# A minibinder against bacterial dUTP diphosphatase

The starting design was a 94-residue minibinder directed at a bacterial dUTP diphosphatase.

Target sequence: MIRYSKVRDVKDIERGTPKSAGLDFFVPNDVMTITLEGGERALIPSGIRAQIPEGHALIFFNKSGVGSKFGLDILACVVDEDYQGEIHLNVVNTGNDTVYIGPGMKLVQGVLIPVLYSKPMLVSDGELFTSETERGAGGFGSTNKEG

Starting binder: MSALERRVQRLGRRIVENAKRSGKEIVAAMKESGVSEERLERFREEVFEQHLKHLSRKFAPLGVDVRPAKDNEYLFINRDTGELLYRVENFSVN

The predicted pose of the binder on its target:
Amino acid sequence: MIRYSKVRDVKDIERGTPKSAGLDFFVPNDVMTITLEGGERALIPSGIRAQIPEGHALIFFNKSGVGSKFGLDILACVVDEDYQGEIHLNVVNTGNDTVYIGPGMKLVQGVLIPVLYSKPMLVSDGELFTSETERGAGGFGSTNKEG
Amino acid sequence: MSALERRVQRLGRRIVENAKRSGKEIVAAMKESGVSEERLERFREEVFEQHLKHLSRKFAPLGVDVRPAKDNEYLFINRDTGELLYRVENFSVN
């Protein structure tokens, strides 16, 4: 369960189907029309504040229909569990045609993802692996050997 | 017809057609979300004004001023000569 509140006149966040990975986020009704040319971006208030469950982050992705139909994509947006402000959605027009963004539009989806808060530990390269796997270093570095 | 006039007409028509298509989909979304008729009309006004700003920005490097006229018209005018290059009549989104 994710608890949320609305700080603007906006449609409730919802799943498109019970098994949809993401919650749909909509453009609030008080947002002025925004026009984006190709390559332009906008930061759009969502009208939503959310209580992110402990050990999770809310990560935003484009909607497949919105992305493929208009070329509108989300610039990477991670909402950490300790963020308590209004969620803002950073979008970019990756297409060539003008895109309009306005009230009621289904803009992006947010996926609640469990995260591990692993501490990074620097070690010497010679001590990084205690044994060698069959793959070793063979999957990276050069595509010459990947045939 | 001059090369500029031809270019302005082609580009202007394409931009306007795309704007009408995009605006129609937003109007459909607004109706689905229960937005009042008053807010819908305000959206149409906003689109006209925003689209005017967008057209002005797009055409200024070509030496073209884009001006509003009555009945939701856009006039595309050669900045240097005052010549009317292109006209969009009755712009509206539904």
């Amino acid at each position: 369960m994710i608890r949320y509140s609305k700080v603007r006149d906006v449609k409730d966040i919802e799943r498109g189907t019970p098994k949809s990975a993401g919650l749909d986020f909509f453009v609030p009704n008080d947002v002025m029309t925004i026009t984006l040319e190709g390559g332009e971006r906008a930061l759009i208030p969502s009208g939503i504040r959310a209580q992110i469950p402990e050990g999770h982050a809310l990560i935003f992705f484009n909607k497949s229909g919105v992305g493929s139909k208009f070329g509108l994509d989300i610039l990477a947006c991670v909402v950490d569990e300790d963020y308590q402000g209004e969620i803002h959605l950073n979008v970019v027009n990756t297409g060539n045609d003008t895109v309009y963004i306005g009230p009621g539009m289904k803009l992006v989806q947010g996926v609640l993802i469990p995260v591990l808060y692993s501490k990074p530990m620097l070690v010497s390269d010679g001590e990084l692996f205690t044994s060698e796997t069959e793959r070793g270093a063979g999957g990276f570095g050069s595509t010459n050997k990947e045939g | 017809m001059s090369a500029l006039e031809r270019r302005v007409q082609r580009l202007g028509r394409r931009i306007v057609e795309n704007a009408k298509r995009s605006g129609k989909e937003i109007v459909a979304a607004m109706k689905e979300s229960g937005v009042s008729e008053e807010r819908l009309e305000r959206f149409r006004e906003e689109v006209f004004e925003q689209h005017l700003k967008h057209l002005s920005r797009k055409f200024a490097p070509l030496g073209v001023d884009v001006r509003p006229a009555k009945d939701n018209e856009y006039l595309f005018i050669n900045r240097d000569t005052g010549e009317l290059l292109y006209r969009v009549e009755n712009f509206s989104v539904n």

The binder met its target through two helices. Helix 1 lay across the target's Phe70 and the stretch from Asp97 to Gly104, while helix 2 ran along target residues Asn29 to Glu37. All structures and effects here came from comparing computed models, not from measurement. Each mutant was built on, and judged against, the best design so far, called the incumbent.

## The rim at target Phe70 and Asn29

The first mutation, Glu25Leu, replaced a helix 1 residue that formed a salt bridge with target Lys69 and packed against target Phe70. Predicted binding held about level, and the starting design stayed. Leucine kept the Phe70 contact, so nonpolar packing may have offset the lost charge pair.

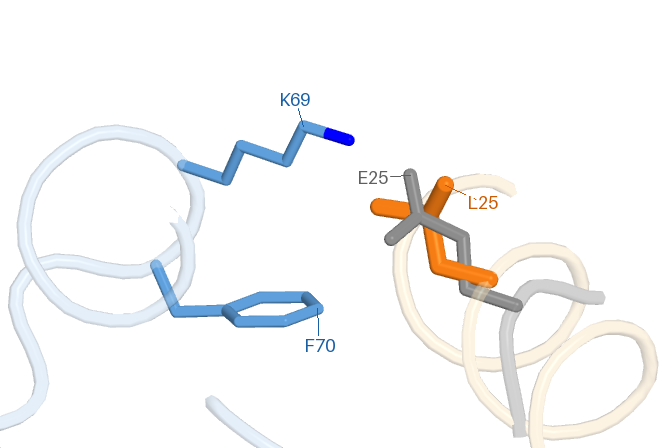
Glu25Leu beside target Lys69 and Phe70, with the old side chain gray, the new one orange and target residues blue. Each close-up shows one of several predicted models, with close polar atoms joined by dashes; the text counts only contacts that most of the models share.

Arg39 on helix 2 hydrogen-bonded to the target backbone at Asn29 and Val31. The binder was modified through Arg39Leu, and its predicted affinity rose sharply, making this the incumbent. Leucine rested against target Asn29 and the pose shifted. Binder Ile26 gained target Phe70 and Met105, while binder Glu25 lost its salt bridge and His51 its bond to target Tyr100. The benefit may have come from this reseating as much as from leucine itself.

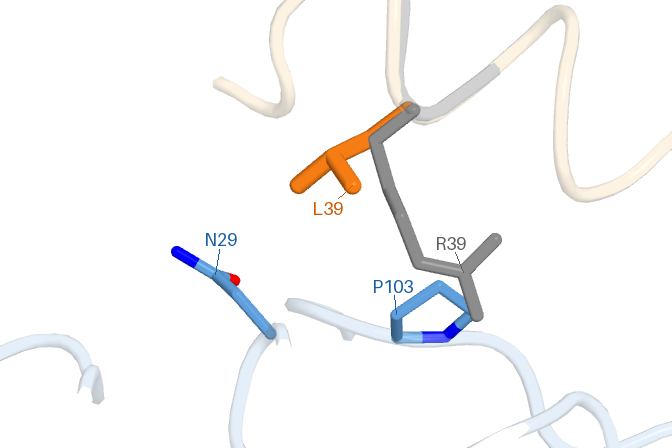
Arg39Leu near target Asn29 and Pro103, with the old binder laid onto the new pose.

## Contacts along both helices

Ser33Ala and His54Gln came together. Binder Ser33 had hydrogen-bonded with target Lys11 and the Lys106 backbone and touched target Phe26 and Met105; His54 had bonded to target Glu37. The modelled interaction lost much strength against the incumbent. Alanine only grazed target Lys11 and Gly104, whereas glutamine still bonded to Glu37. The missing hydroxyl was a plausible cause, though the pair could not be separated.

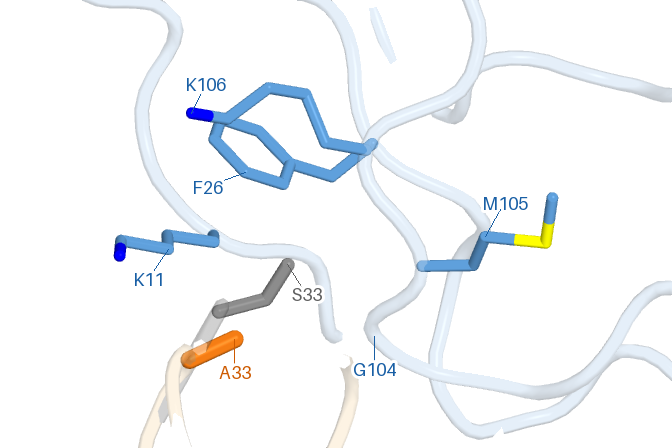
Ser33Ala with target Lys11, Phe26, Gly104, Met105 and Lys106.

Glu46Gln altered a helix 2 residue that lay against target Met32 and Thr33 and hydrogen-bonded to both the backbone and side chain of Thr33. It would seem to have left predicted affinity far lower, with no reliable placement of the binder. Glutamine has nearly the same shape but trades an accepting oxygen for a donor, suggesting that the carboxylate mattered.

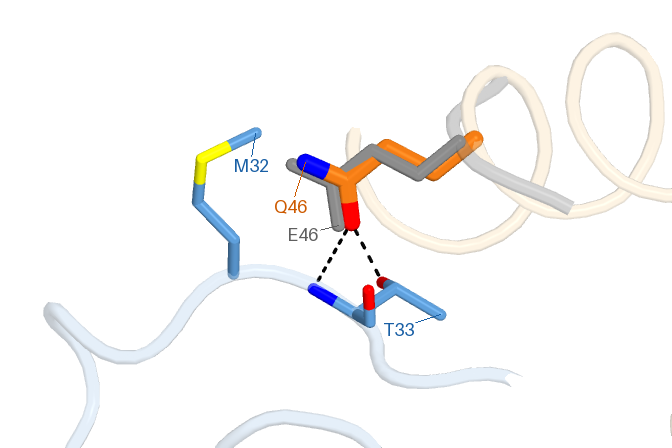
Glu46Gln beside target Met32 and Thr33.

The next mutant combined Arg21Val, removing a salt bridge to target Asp97, with Glu46Arg, reversing the charge facing target Thr33. These changes greatly decreased the binder's computed affinity, and no convincing complex emerged. Arginine is a poor substitute for a hydrogen-bond acceptor, but either mutation could have contributed.

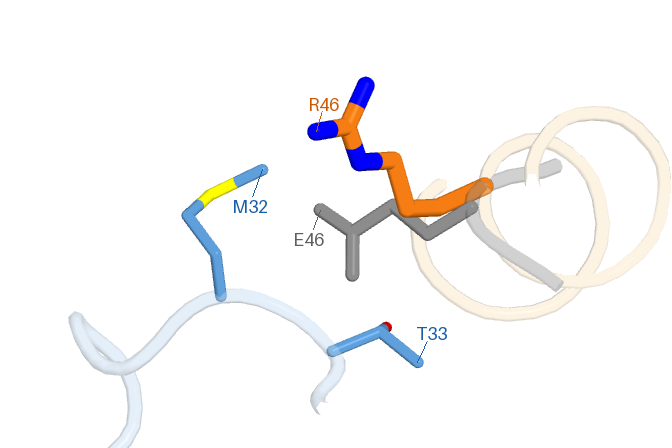
Glu46Arg beside target Met32 and Thr33.

Arg7Glu was paired with Glu25Leu. Binder Arg7 had no lasting target contact, and Glu25 by now only leaned on target Phe70. Predicted binding improved, and both mutations entered the incumbent. Leu25 kept the Phe70 contact, while Glu7 stayed clear of the target. Leucine may have suited the aromatic ring once the salt bridge was gone, but neither mutation was tried alone in this background.

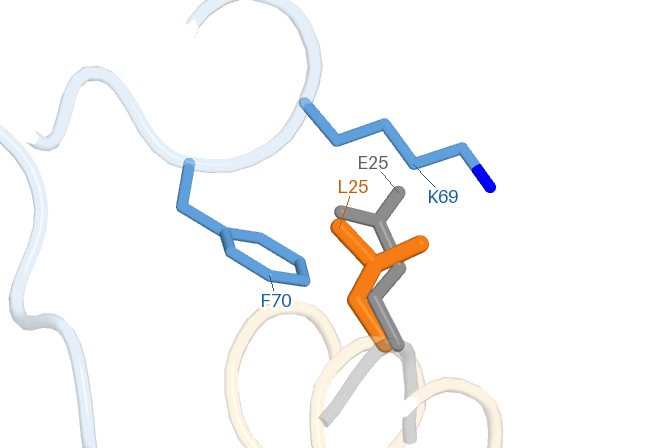
Glu25Leu beside target Lys69 and Phe70.

Helix 2 was then modified through Arg44Pro, at a position without steady target contact, and His54Arg, at the partner of target Glu37. Expected affinity fell steeply, and the binder's position became uncertain. Proline may have disrupted the helix, although arginine's share was unknown.

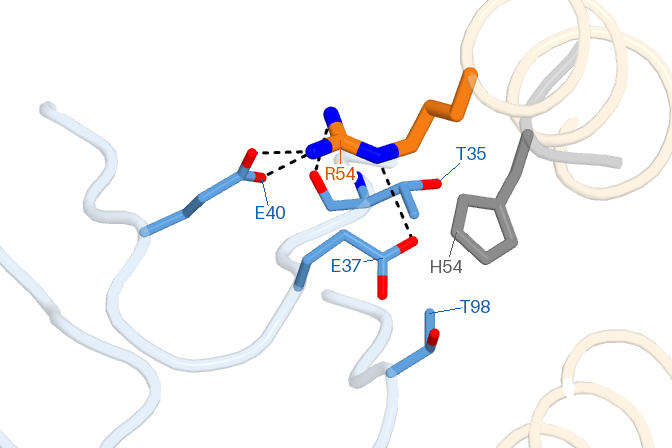
His54Arg near target Thr35, Glu37, Glu40 and Thr98.

## The central patch and its neighbours

Binder Ile26 nestled among target Phe70, Tyr100 and Met105. The Ile26Leu mutant's predicted interaction was much weaker than the incumbent's. Leucine left Phe70 and reached target Ile101 and Gly102; the pose moved, and binder Met30 lost its Gly102 contact. As the two side chains are isomers, the position of the branch probably mattered.

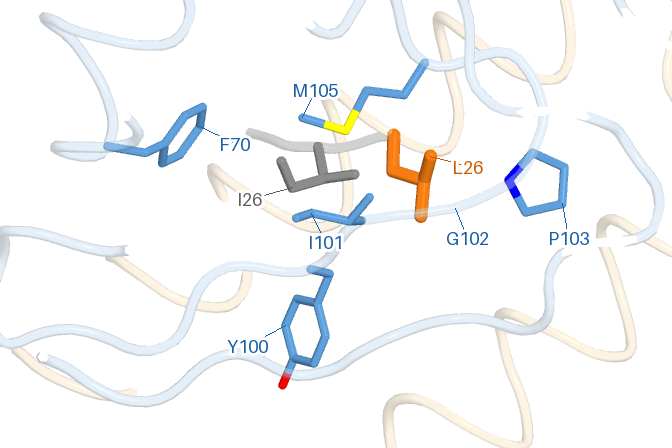
Ile26Leu among target Phe70, Tyr100, Ile101, Gly102, Pro103 and Met105.

Glu46Val returned to the binder residue bonded to target Thr33. It appeared to leave modelled affinity far lower, without a dependable binding mode. Valine's side chain cannot hydrogen-bond, so this fitted the inferred need for a carboxylate.

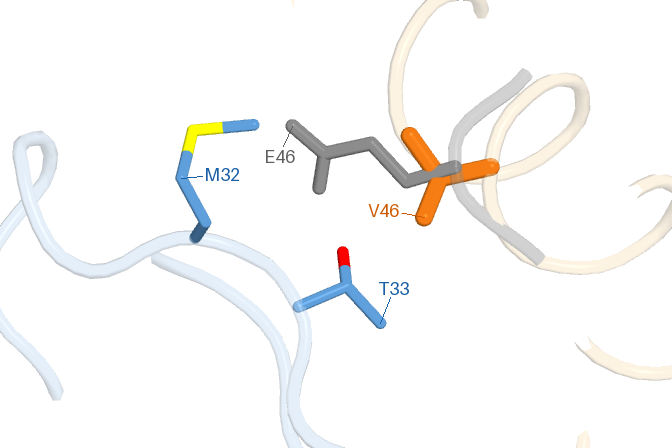
Glu46Val beside target Met32 and Thr33.

Gly23 in helix 1 only brushed target Tyr100. Within the binder, Gly23Pro greatly decreased predicted affinity, and the complex could not be modelled with confidence. Proline adds bulk and lacks the amide hydrogen needed within a helix, so crowding or distortion was likely.

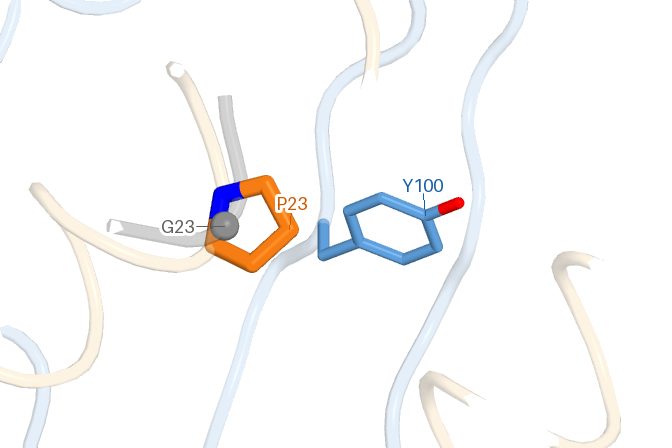
Gly23Pro beside target Tyr100.

Arg42Tyr replaced a helix 2 residue that hydrogen-bonded to the target backbone at Asn29 and Val31 and touched target Pro103. Computed binding worsened greatly, leaving no trustworthy pose. A rigid ring presumably could not reach backbone carbonyls as flexible arginine could.

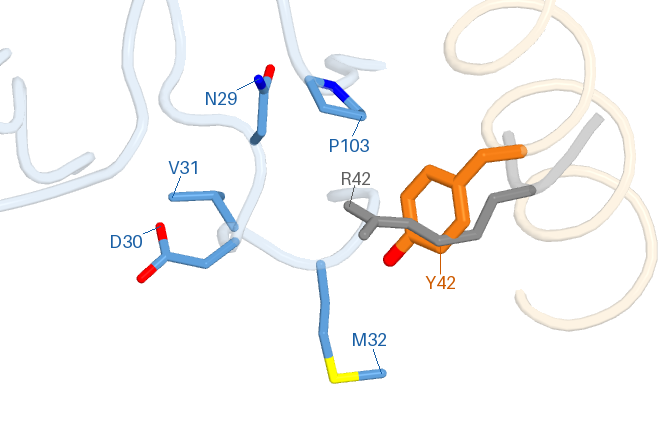
Arg42Tyr near target Asn29, Asp30, Val31, Met32 and Pro103.

Ile26Val shortened the binder side chain facing target Phe70, Tyr100 and Met105. Predicted affinity rose, and the mutant became the incumbent. Valine retained those partners. Binder Ala19 and Ser22 now engaged target Tyr100, and Ser33 exchanged its bond to target Lys11 for one to the Gly104 backbone. Valine keeps isoleucine's β-branch, unlike leucine, and its smaller size may have let the helix settle better.

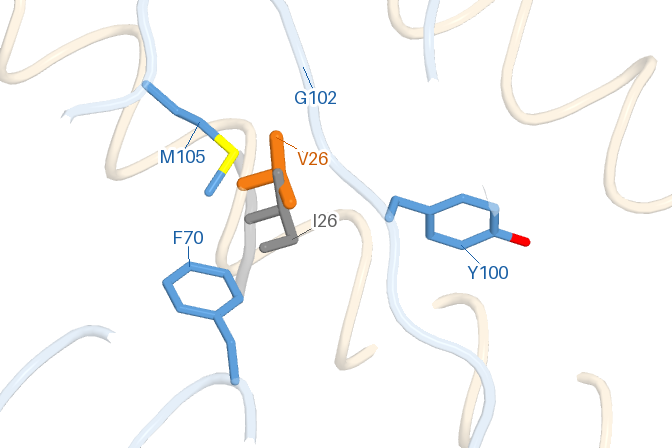
Ile26Val among target Phe70, Tyr100, Gly102 and Met105.

## The loop at target Gly104

Ser33Ala, now alone, removed the binder hydroxyl bonded to the backbone of target Gly104. The modelled interaction lost strength against the incumbent. Alanine merely touched Gly104, and binder Leu39 lost contact with target Pro103. The hydrogen bond was apparently worth keeping.

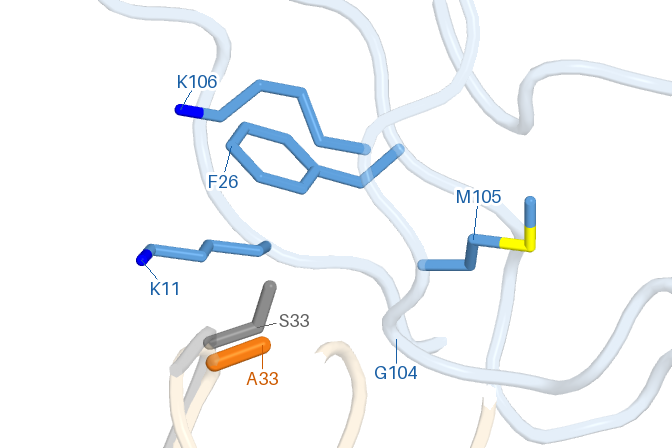
Ser33Ala with target Lys11, Phe26, Gly104, Met105 and Lys106.

Ser33Val put a branched side chain in place of that same hydroxyl. It seemed to leave predicted affinity much lower. Valine pressed against target Lys11 and Phe26 instead of Gly104, and binder Leu39 again parted from target Pro103. Extra bulk probably compounded the loss of the bond.

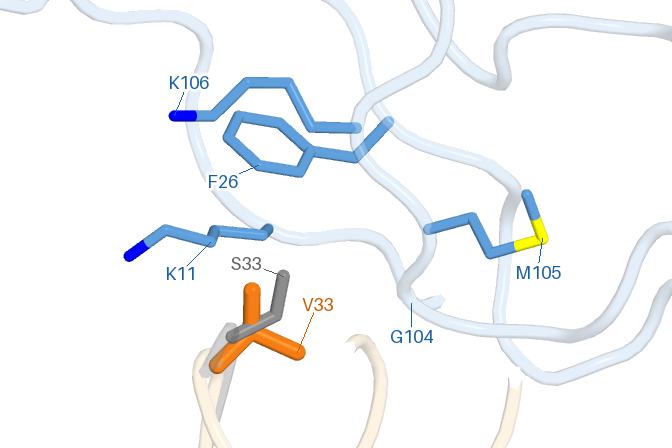
Ser33Val with target Lys11, Phe26, Gly104, Met105 and Lys106.

Ser33Ala, again removing the bond to target Gly104, was next joined by Ser56Gln, at a helix 2 position with no regular target partner. Together they greatly decreased expected affinity. Ala33 touched Gly104, and Gln56 made no steady contact. The drop exceeded that for Ser33Ala alone, which the contacts did not explain.

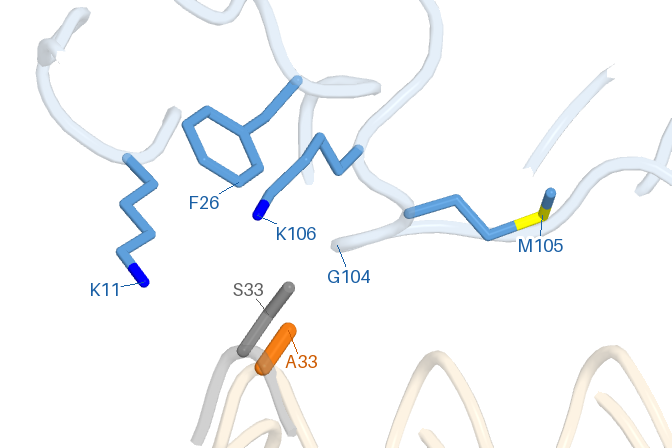
Ser33Ala, from the mutant also carrying Ser56Gln, with target Lys11, Phe26, Gly104, Met105 and Lys106.

## Outlying positions and the edge at target Glu37

Lys70Pro changed a residue in the binder's first strand that had no persistent target contact. Predicted binding held, and the incumbent stayed. Proline also lay away from the target, which probably explained why it was tolerated.

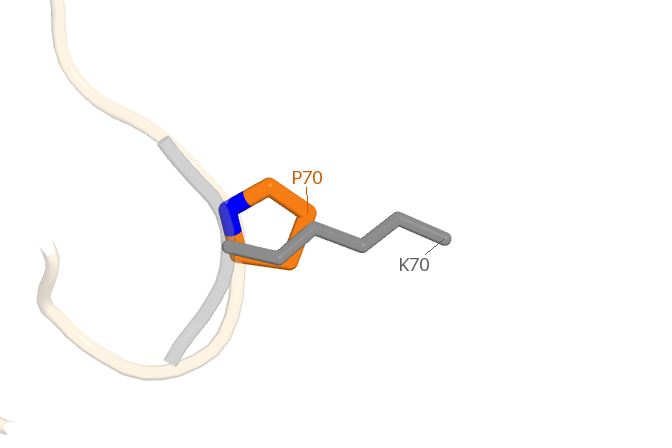
Lys70Pro, with no target residue close enough to be drawn.

The binder was next modified through Asp80Glu, in a loop that was likewise off the interface. Computed affinity stayed about the same, and the mutation was not kept. Glutamate preserved the charge and found no target partner. Binder Leu39 lost its contact with target Pro103, apparently at little cost.

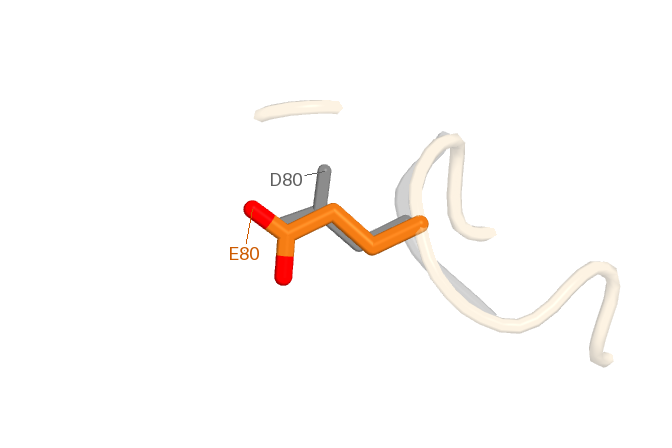
Asp80Glu, with no target residue close enough to be drawn.

Ser33Ala and His54Arg replaced the binder residues hydrogen-bonded to target Gly104 and Glu37, respectively. The predicted interaction was far weaker than the incumbent's. Ala33 only touched Gly104, while Arg54 formed salt bridges with target Glu37 and Glu40 and bonded to the Thr35 backbone. Since Ser33Ala alone cost less, arginine seemed to add a penalty that its new contacts did not account for.

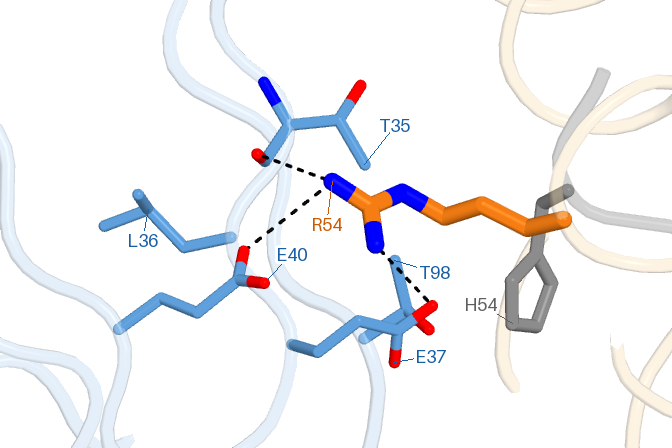
His54Arg near target Thr35, Leu36, Glu37, Glu40 and Thr98.

## The resulting interface

The best design overall carried Arg7Glu, Glu25Leu, Ile26Val and Arg39Leu. It had a confidently modelled interface and was predicted to bind far better than the start.

Final binder: MSALEREVQRLGRRIVENAKRSGKLVVAAMKESGVSEELLERFREEVFEQHLKHLSRKFAPLGVDVRPAKDNEYLFINRDTGELLYRVENFSVN

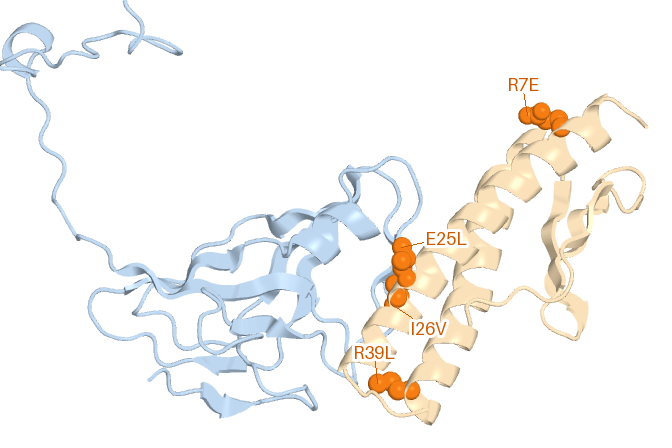
The whole final complex, with the target pale blue, the binder pale orange and side chains that differ from the start as orange spheres.

The predictions favored a compact nonpolar centre: a small β-branched residue at binder position 26 against target Phe70, Tyr100 and Met105, with leucine acceptable at 25 beside it. At position 39, near target Asn29, they strongly preferred leucine to arginine.

Around that centre they favored specific polar side chains on the binder: glutamate at 46 for target Thr33, arginine at 42 for the target's Asn29 backbone, and serine at 33 for its Gly104 backbone. Binder Arg21, facing target Asp97, and His54, facing target Glu37, seemed prudent to keep, though neither was changed alone.

The predictions argued against leucine at 26, tyrosine at 42, nonpolar replacements at 33, losing the carboxylate at 46 and proline within the contacting helices. Added salt bridges were no guarantee of better modelled binding.